The target is a CoA-binding protein from Gemmatimonadota.

Target sequence: MSDLDRLSRLLAESSDPNNPSPETLASLISRLSTLAVVGVSRDPQKPARRVPSYLAAKGLEIIPVNPNASWILGRRARPTLAAVSEAVDLVLLFRPSEEAGVLVREGGERPERPALWLQEGIRDNAAASEARSSGRTVVQDLCLFKAHRCLRENRPDPIIPRVRAGESSGGRGTGPRR

Starting minibinder, 63 residues: QVWTNEQDDAAEALSKKLAARIRELGLSEEPGRAFAEKIAGGSPYSPRQIRDIVEEALRLAAQ

In silico complex, binder last:
């Protein structure tokens, strides 16, 4: 199954038929480097902790935004999205739909033009439509963890060891032990 | 790297300790930054994490 087929199936689970194409999502995800995560949690049982933890483990820079904690995921938490002075590729929202519209508009006004991603169960169609009309990539009611894993490059290596003929599996053009 | 909550709490505690020392020594912002960077740099924190610890210490010291 291709990356685009996996993304297409995942997109069908979202309630928003206006989400970006599988091709747009694949391109966005493959280029991600720095994210602001609004509503990030310290609670290991919550998606608002588990998803950012996964992304951090994949090497992405996570800038936590949470007014109620000082430190999350090895970084000082910012009290508001406006307090994020760093340029970000994406604003990931774990706040209830009632609060999402304000955050989508705020993220959409950022000069670096980040993508805006509302997690599973979160949507504000009016705010999403407005941001999309001004040229923003907006994803609604979709899990970034699940989408990120749709790309083969982000899937774990097979658990079963492979037999290697003379260290020839070196792969990406360098060292003999790849 | 994925940090635990315990590591986050340790980083917060270090920032508070550094802030108290900066105030006690009467250090202005640039000497205070150099002081905090030296102490935090002796820890197993990444450069990005060290910057966060130092900035928080300076913020707390200015209160």
């Amino acid at each position: 199954m291709s990356d685009l087929d996996r993304l297409s199936r995942l997109l069908a689970e979202s309630s928003d038929p206006n989400n970006p194409s599988p091709e747009t999502l694949a391109s966005l995800i493959s280029r991600l480097s720095t994210l602001a995560v609004v509503g990030v949690s310290r609670d290991p049982q919550k998606p608002a902790r588990r998803v950012p933890s996964y992304l951090a483990a994949k090497g992405l820079e996570i800038i936590p935004v949470n007014p109620n904690a000082s430190w999350i995921l090895g970084r000082r938490a910012r009290p508001t999205l406006a307090a994020v002075s760093e340029a970000v590729d994406l604003v990931l929202l774990f706040r209830p739909s009632e609060e999402a519209g304000v955050l989508v508009r705020e993220g959409g006004e950022r000069p670096e033009r980040p993508a805006l991603w509302l997690q599973e169960g979160i949507r504000d169609n009016a705010a999403a439509s407005e941001a999309r009309s001004s040229g923003r990539t907006v994803v609604q009611d979709l899990c970034l963890f699940k989408a990120h894993r749709c790309l083969r490059e982000n899937r774990p290596d097979p658990i079963i060891p492979r037999v290697r003929a003379g260290e020839s599996s070196g792969g990406r053009g360098t060292g003999p032990r790849r | 790297q994925v940090w635990t909550n315990e590591q986050d709490d340790a980083a917060e505690a270090l920032s508070k300790k550094l802030a108290a020392r900066i105030r006690e020594l009467g250090l202005s912002e640039e000497p205070g930054r150099a002081f905090a960077e030296k102490i935090a740099g002796g820890s197993p924190y990444s450069p990005r994490q060290i910057r966060d610890i130092v900035e928080e210490a300076l913020r707390l010291a200015a209160q």

Every structure and binding outcome described here is computed rather than measured.

## Variant 1: positions 3 and 5

Trp3Tyr/Asn5Tyr is a predicted loss for binding against the starting design, which remains the parent. The binder's loop residue Trp3 rests against target Leu73 and Gly74 and hydrogen-bonds through its backbone to target Arg49; Tyr3 keeps no lasting contact. In binder helix 1, Asn5 hydrogen-bonds to Arg49 and the backbone of target Arg42, whereas Tyr5 retains only the Arg42 bond. Either change could be responsible.

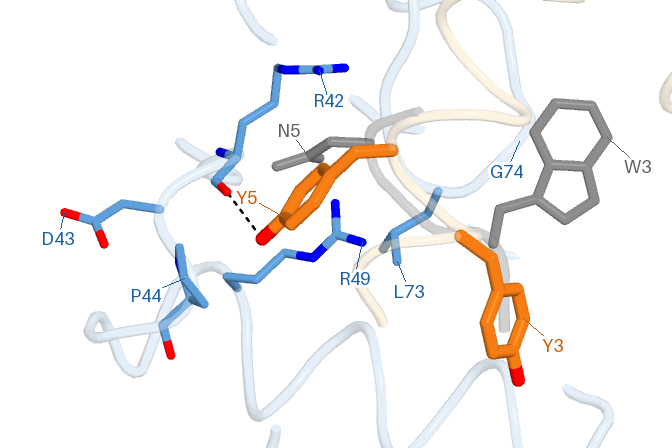
Trp3Tyr/Asn5Tyr near target Arg42, Arg49, Leu73 and Gly74, with old side chains gray, new ones orange and target residues blue. These views use one predicted model apiece and draw its polar contacts as dashes; the text follows the consensus of the predictions, so the two can differ.

## Variant 2: position 5

For Asn5Arg, the binding prediction is a loss. Arginine cannot be placed reliably, so the cause is uncertain, but a long, positive side chain probably suits target Arg42 and Arg49 poorly.

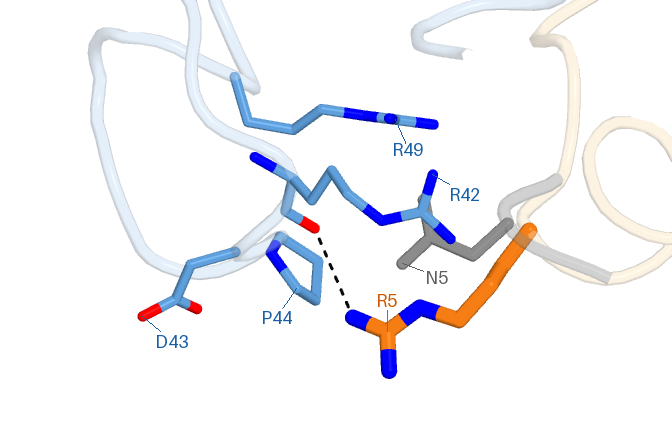
Asn5Arg with target Arg42, Asp43, Pro44 and Arg49.

## Variant 3: position 5

Asn5His is flagged for a large predicted loss of affinity. The modelled placement is again uncertain. Histidine can form hydrogen bonds, but its ring may not reproduce the geometry of asparagine's small amide.

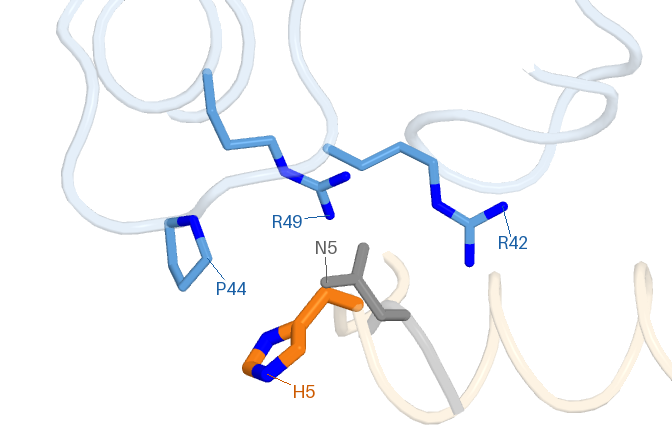
Asn5His with target Arg42, Pro44 and Arg49.

## Variant 4: positions 11 and 14

With Ala11Leu/Leu14Met introduced in helix 1, predicted affinity rises sharply. Binder Ala11 touches Trp71 in a target loop, and the larger leucine also reaches target Gly74. Elsewhere, binder Gln49 gains a hydrogen bond to the Gly74 backbone, while binder Glu12 loses one to target Ser70.

Position 14 makes no persistent target contact before or after. Fuller nonpolar packing by Leu11 is thus the likelier explanation, although neither change is tested alone. This variant becomes the parent.

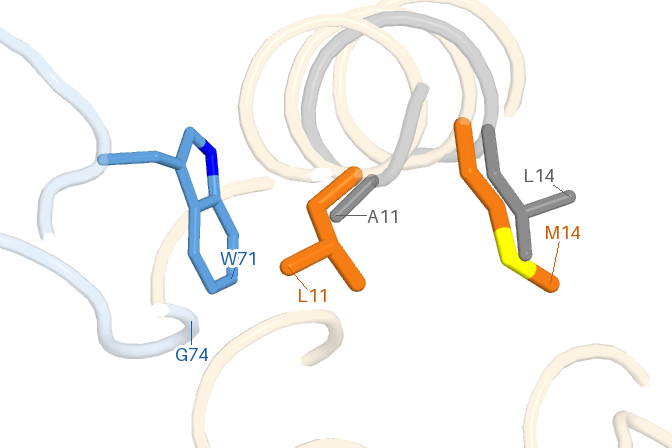
Ala11Leu/Leu14Met with target Trp71 and Gly74.

## Variant 5: position 52

Set against the parent, Asp52Leu is predicted to bind more weakly. Asp52, in binder helix 3, forms salt bridges with target Arg75 and Arg78 and a hydrogen bond to the backbone of target Arg76. Leucine only grazes target Gly74, and the binder's Gln49 bond disappears too. This arginine-rich loop appears to favor a negative partner.

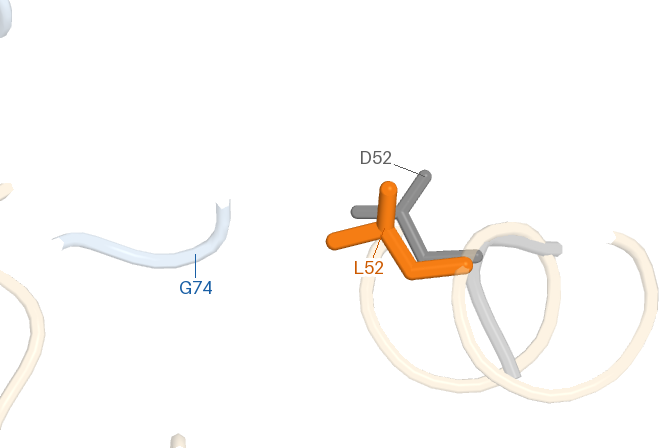
Asp52Leu near target Gly74, with the old binder laid onto the new pose.

## Variant 6: position 32

Carrying Gly32Ala, the modelled complex appears more stable than the parent, and the change is kept. Neither residue holds any regular contact with the target, so contacts do not explain the gain. Alanine favors helices more than glycine does and may steady binder helix 2, where it sits.

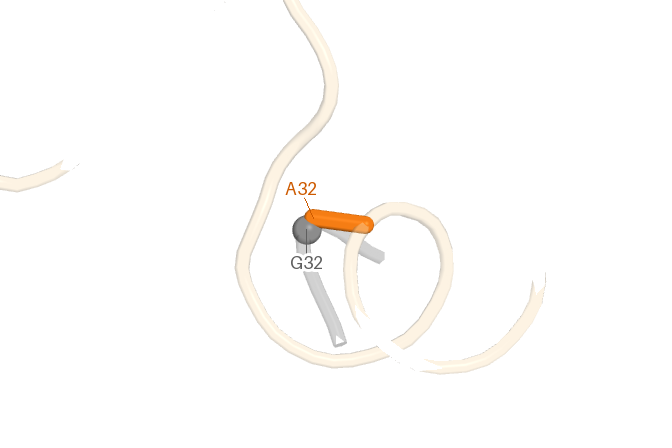
Gly32Ala, with no target residue close enough to be drawn.

## Variant 7: position 53

Ile53Leu is a computed gain for binding and passes into the parent. Both side chains lie against target Trp71 from helix 3. Leucine branches farther from the backbone, which may improve its fit to the ring or simply suit the helix better.

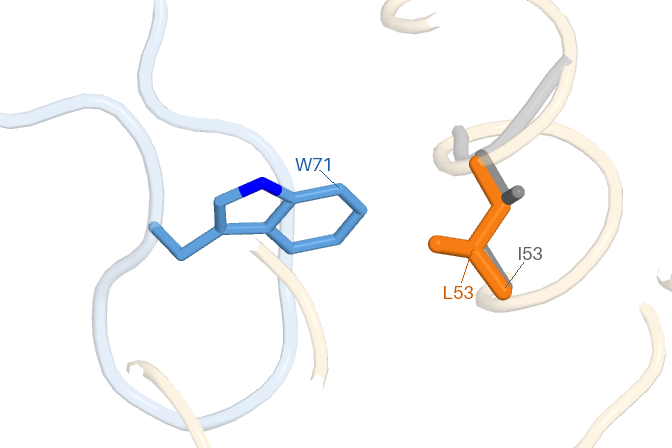
Ile53Leu beside target Trp71.

## Variant 8: position 56

The binding prediction for Glu56Phe is a loss. Glu56, in binder helix 3, lies against target Trp71 and Arg76; phenylalanine keeps both and adds target Ser70. However, binder Arg59 now sits near Arg76. Removing an acid from these positive surroundings may cost more than the extra packing returns.

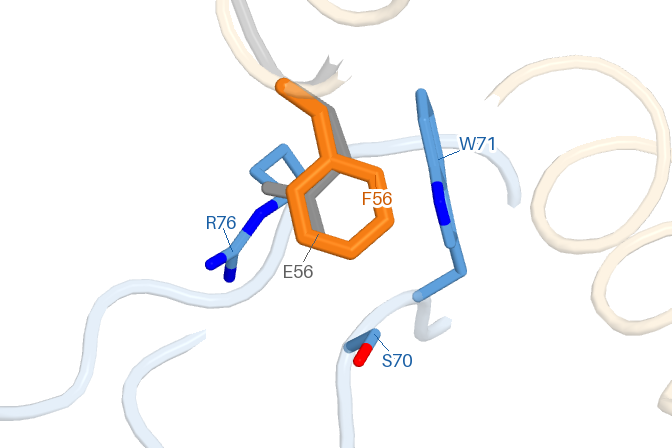
Glu56Phe with target Ser70, Trp71 and Arg76.

## Variant 9: position 5

Asn5Gln registers as a predicted loss of affinity. Glutamine still touches target Arg42 but loses the hydrogen bonds to its backbone and to target Arg49. The amide is the same, so the extra methylene probably carries it out of position.

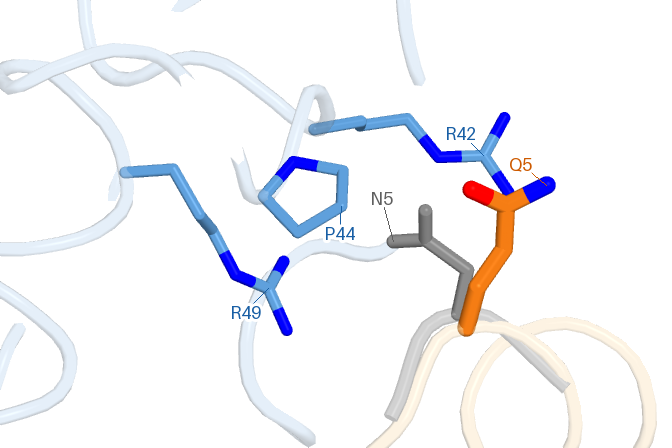
Asn5Gln with target Arg42, Pro44 and Arg49.

## Variant 10: position 5

With Asn5Trp in place, computed affinity falls steeply. Tryptophan makes a backbone hydrogen bond to target Arg42, but the packing there and the bond to target Arg49 are gone. Like the other replacements, it seems unable to link both arginines as asparagine does.

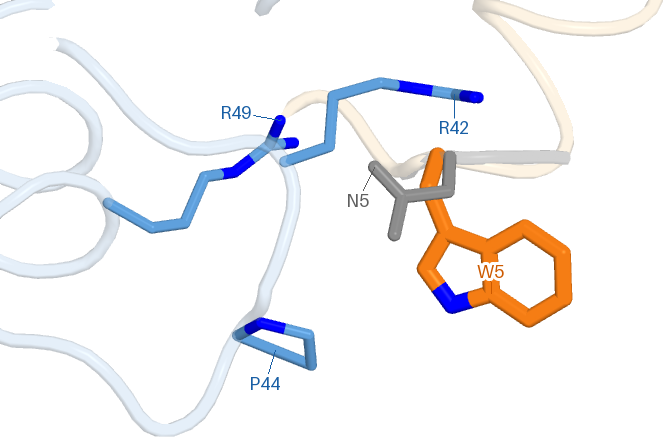
Asn5Trp with target Arg42, Pro44 and Arg49.

## Variant 11: positions 12 and 48

Compared with the parent, Glu12Met/Arg48Trp is expected to bind more weakly. In binder helix 1, Met12 keeps the contact with target Trp71 and adds Ser70. In helix 3, Trp48 adds target Leu60 and removes a like-charge pairing with target Arg75, but gives up Arg48's salt bridge to Glu61 on a target strand. Binder Asp52 also comes near the similarly charged target Glu86. The lost bridge is a plausible cause, though the two changes cannot be separated.

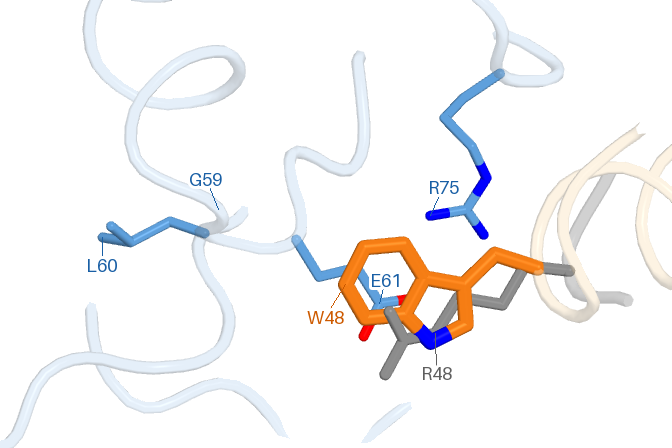
Arg48Trp with target Gly59, Leu60, Glu61 and Arg75.

## Variant 12: position 52

Carrying Asp52Ile, the modelled complex appears far less stable than the parent. Isoleucine touches target Trp71 and Arg75 but cannot replace aspartate's salt bridges or hydrogen bond. Binder Gln49 also loses its bond to target Gly74, and binder Leu53 leaves Trp71. As with leucine, the disruption seems to spread to neighboring contacts.

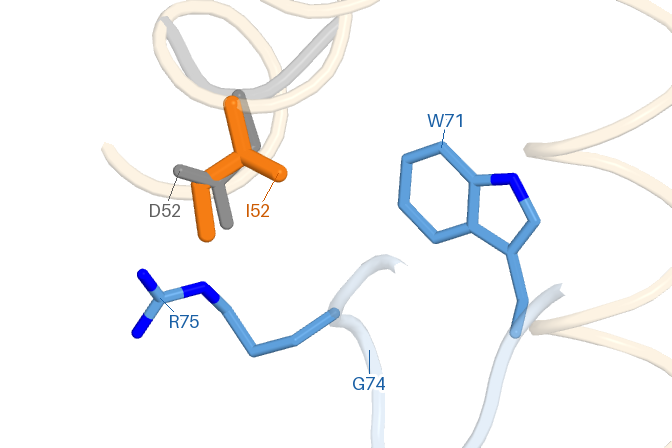
Asp52Ile with target Trp71, Gly74 and Arg75, the old binder laid onto the new pose.

## Variant 13: position 12

Glu12Ser makes little difference to predicted binding, and the parent stays. Glutamate leans on target Trp71, while serine scarcely reaches it, suggesting that this contact contributes little.

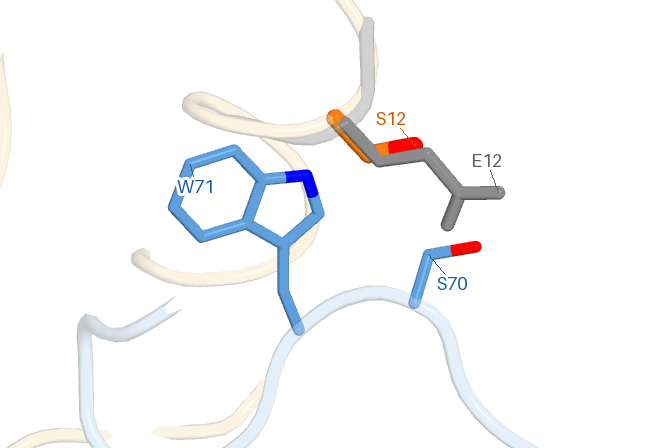
Glu12Ser with target Ser70 and Trp71.

## Variant 14: position 49

For Gln49Leu, in helix 3, the binding prediction is a large loss. Leucine meets target Trp71, but its side chain cannot hydrogen-bond to the target's Gly74 backbone. Binder Asp52 also loses its bonds to target Arg76 and Arg78, and binder Arg48 its packing against target Glu61. Glutamine may therefore help align a wider polar network.

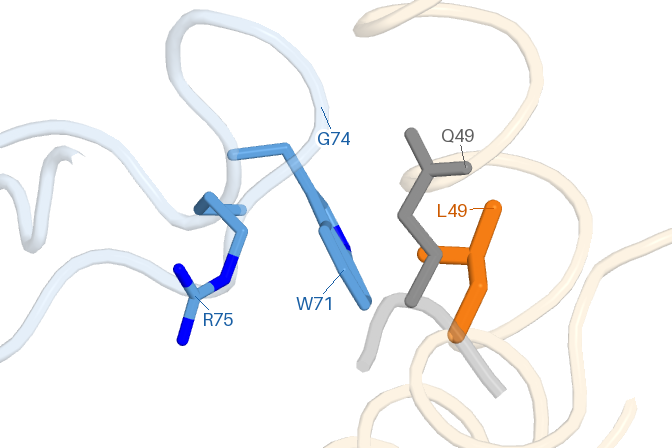
Gln49Leu with target Trp71, Gly74 and Arg75.

## Variant 15: position 12

Glu12Gln registers as roughly neutral for predicted affinity and is not kept. Glutamine adds a hydrogen bond to target Trp71, while binder Glu56 loses touch with that residue. As with serine, the charge at position 12 appears dispensable.

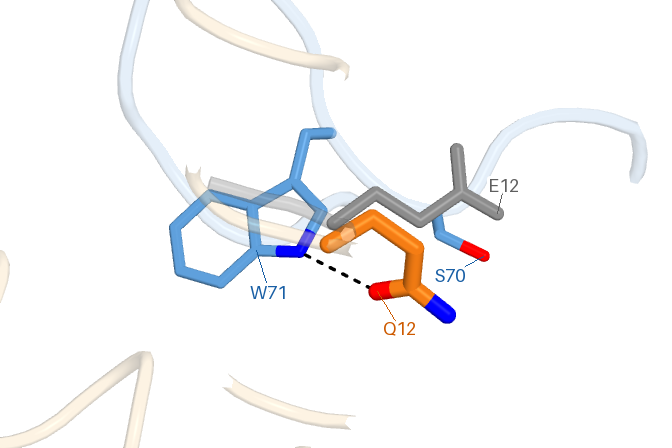
Glu12Gln with target Ser70 and Trp71.

## Variant 16: position 11

With Leu11Pro introduced, predicted affinity drops sharply. No reliable arrangement emerges to replace leucine's packing against target Trp71 and Gly74. Proline lacks a backbone amide hydrogen and may also distort binder helix 1.

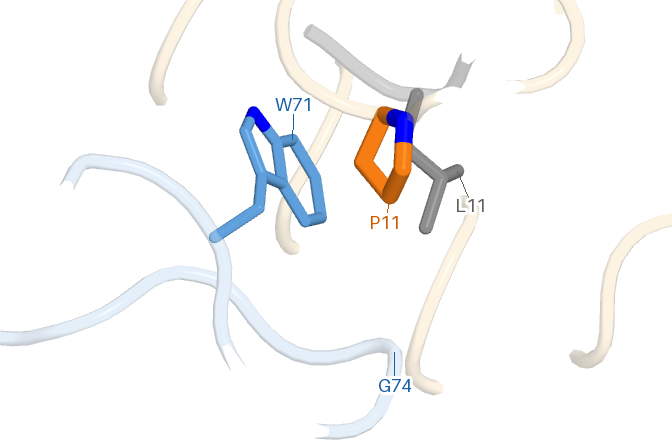
Leu11Pro with target Trp71 and Gly74, the variant laid onto the earlier design's pose.

## Variant 17: position 11

Relative to the parent, Leu11Gly is predicted to bind far more weakly. Glycine only brushes target Trp71, and binder Glu12 and Glu56 lose contact with it as well. New contacts from binder Val2, Trp3 and Asp8 apparently do not compensate. Lost nonpolar surface and a more flexible helix may both contribute.

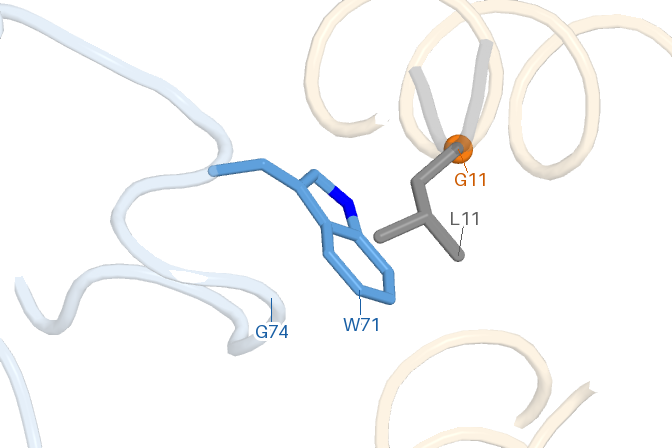
Leu11Gly with target Trp71 and Gly74.

## The final design

The best design is variant 7, which carries Ala11Leu/Leu14Met/Gly32Ala/Ile53Leu and is predicted to bind far better than the start.

Final sequence: QVWTNEQDDALEAMSKKLAARIRELGLSEEPARAFAEKIAGGSPYSPRQIRDLVEEALRLAAQ

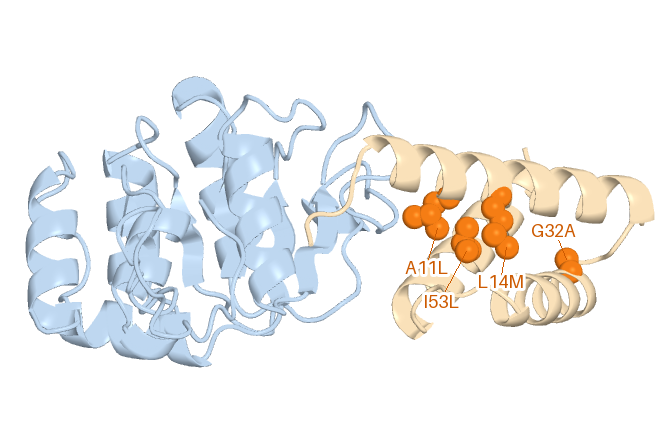
The whole final complex, with the target pale blue, the binder pale orange and side chains that differ from the start as orange spheres.

## What the target asks of a binder

The predictions favor nonpolar packing around target Trp71, supplied by leucines at binder positions 11 and 53. Beside it they favor specific polar partners: binder Asp52 for target Arg75 and Arg78, binder Gln49 for the target's Gly74 backbone, and binder Glu56 near target Arg76. Binder Asn5, which links target Arg42 and Arg49, outperforms every replacement tried, even glutamine.

Binder Trp3 and Arg48 seem worth keeping, although each is changed only in a pair. Binder Asp8 hydrogen-bonds to the backbone of target Leu73 and Gly74, and binder Asp9 pairs with target Arg42, but neither is tested. Position 12 tolerates serine or glutamine, and away from the interface alanine is preferred to glycine at position 32.

The predictions disfavor proline or glycine at position 11, and hydrophobic replacements for the polar residues at 49, 52 and 56, even where these add new packing.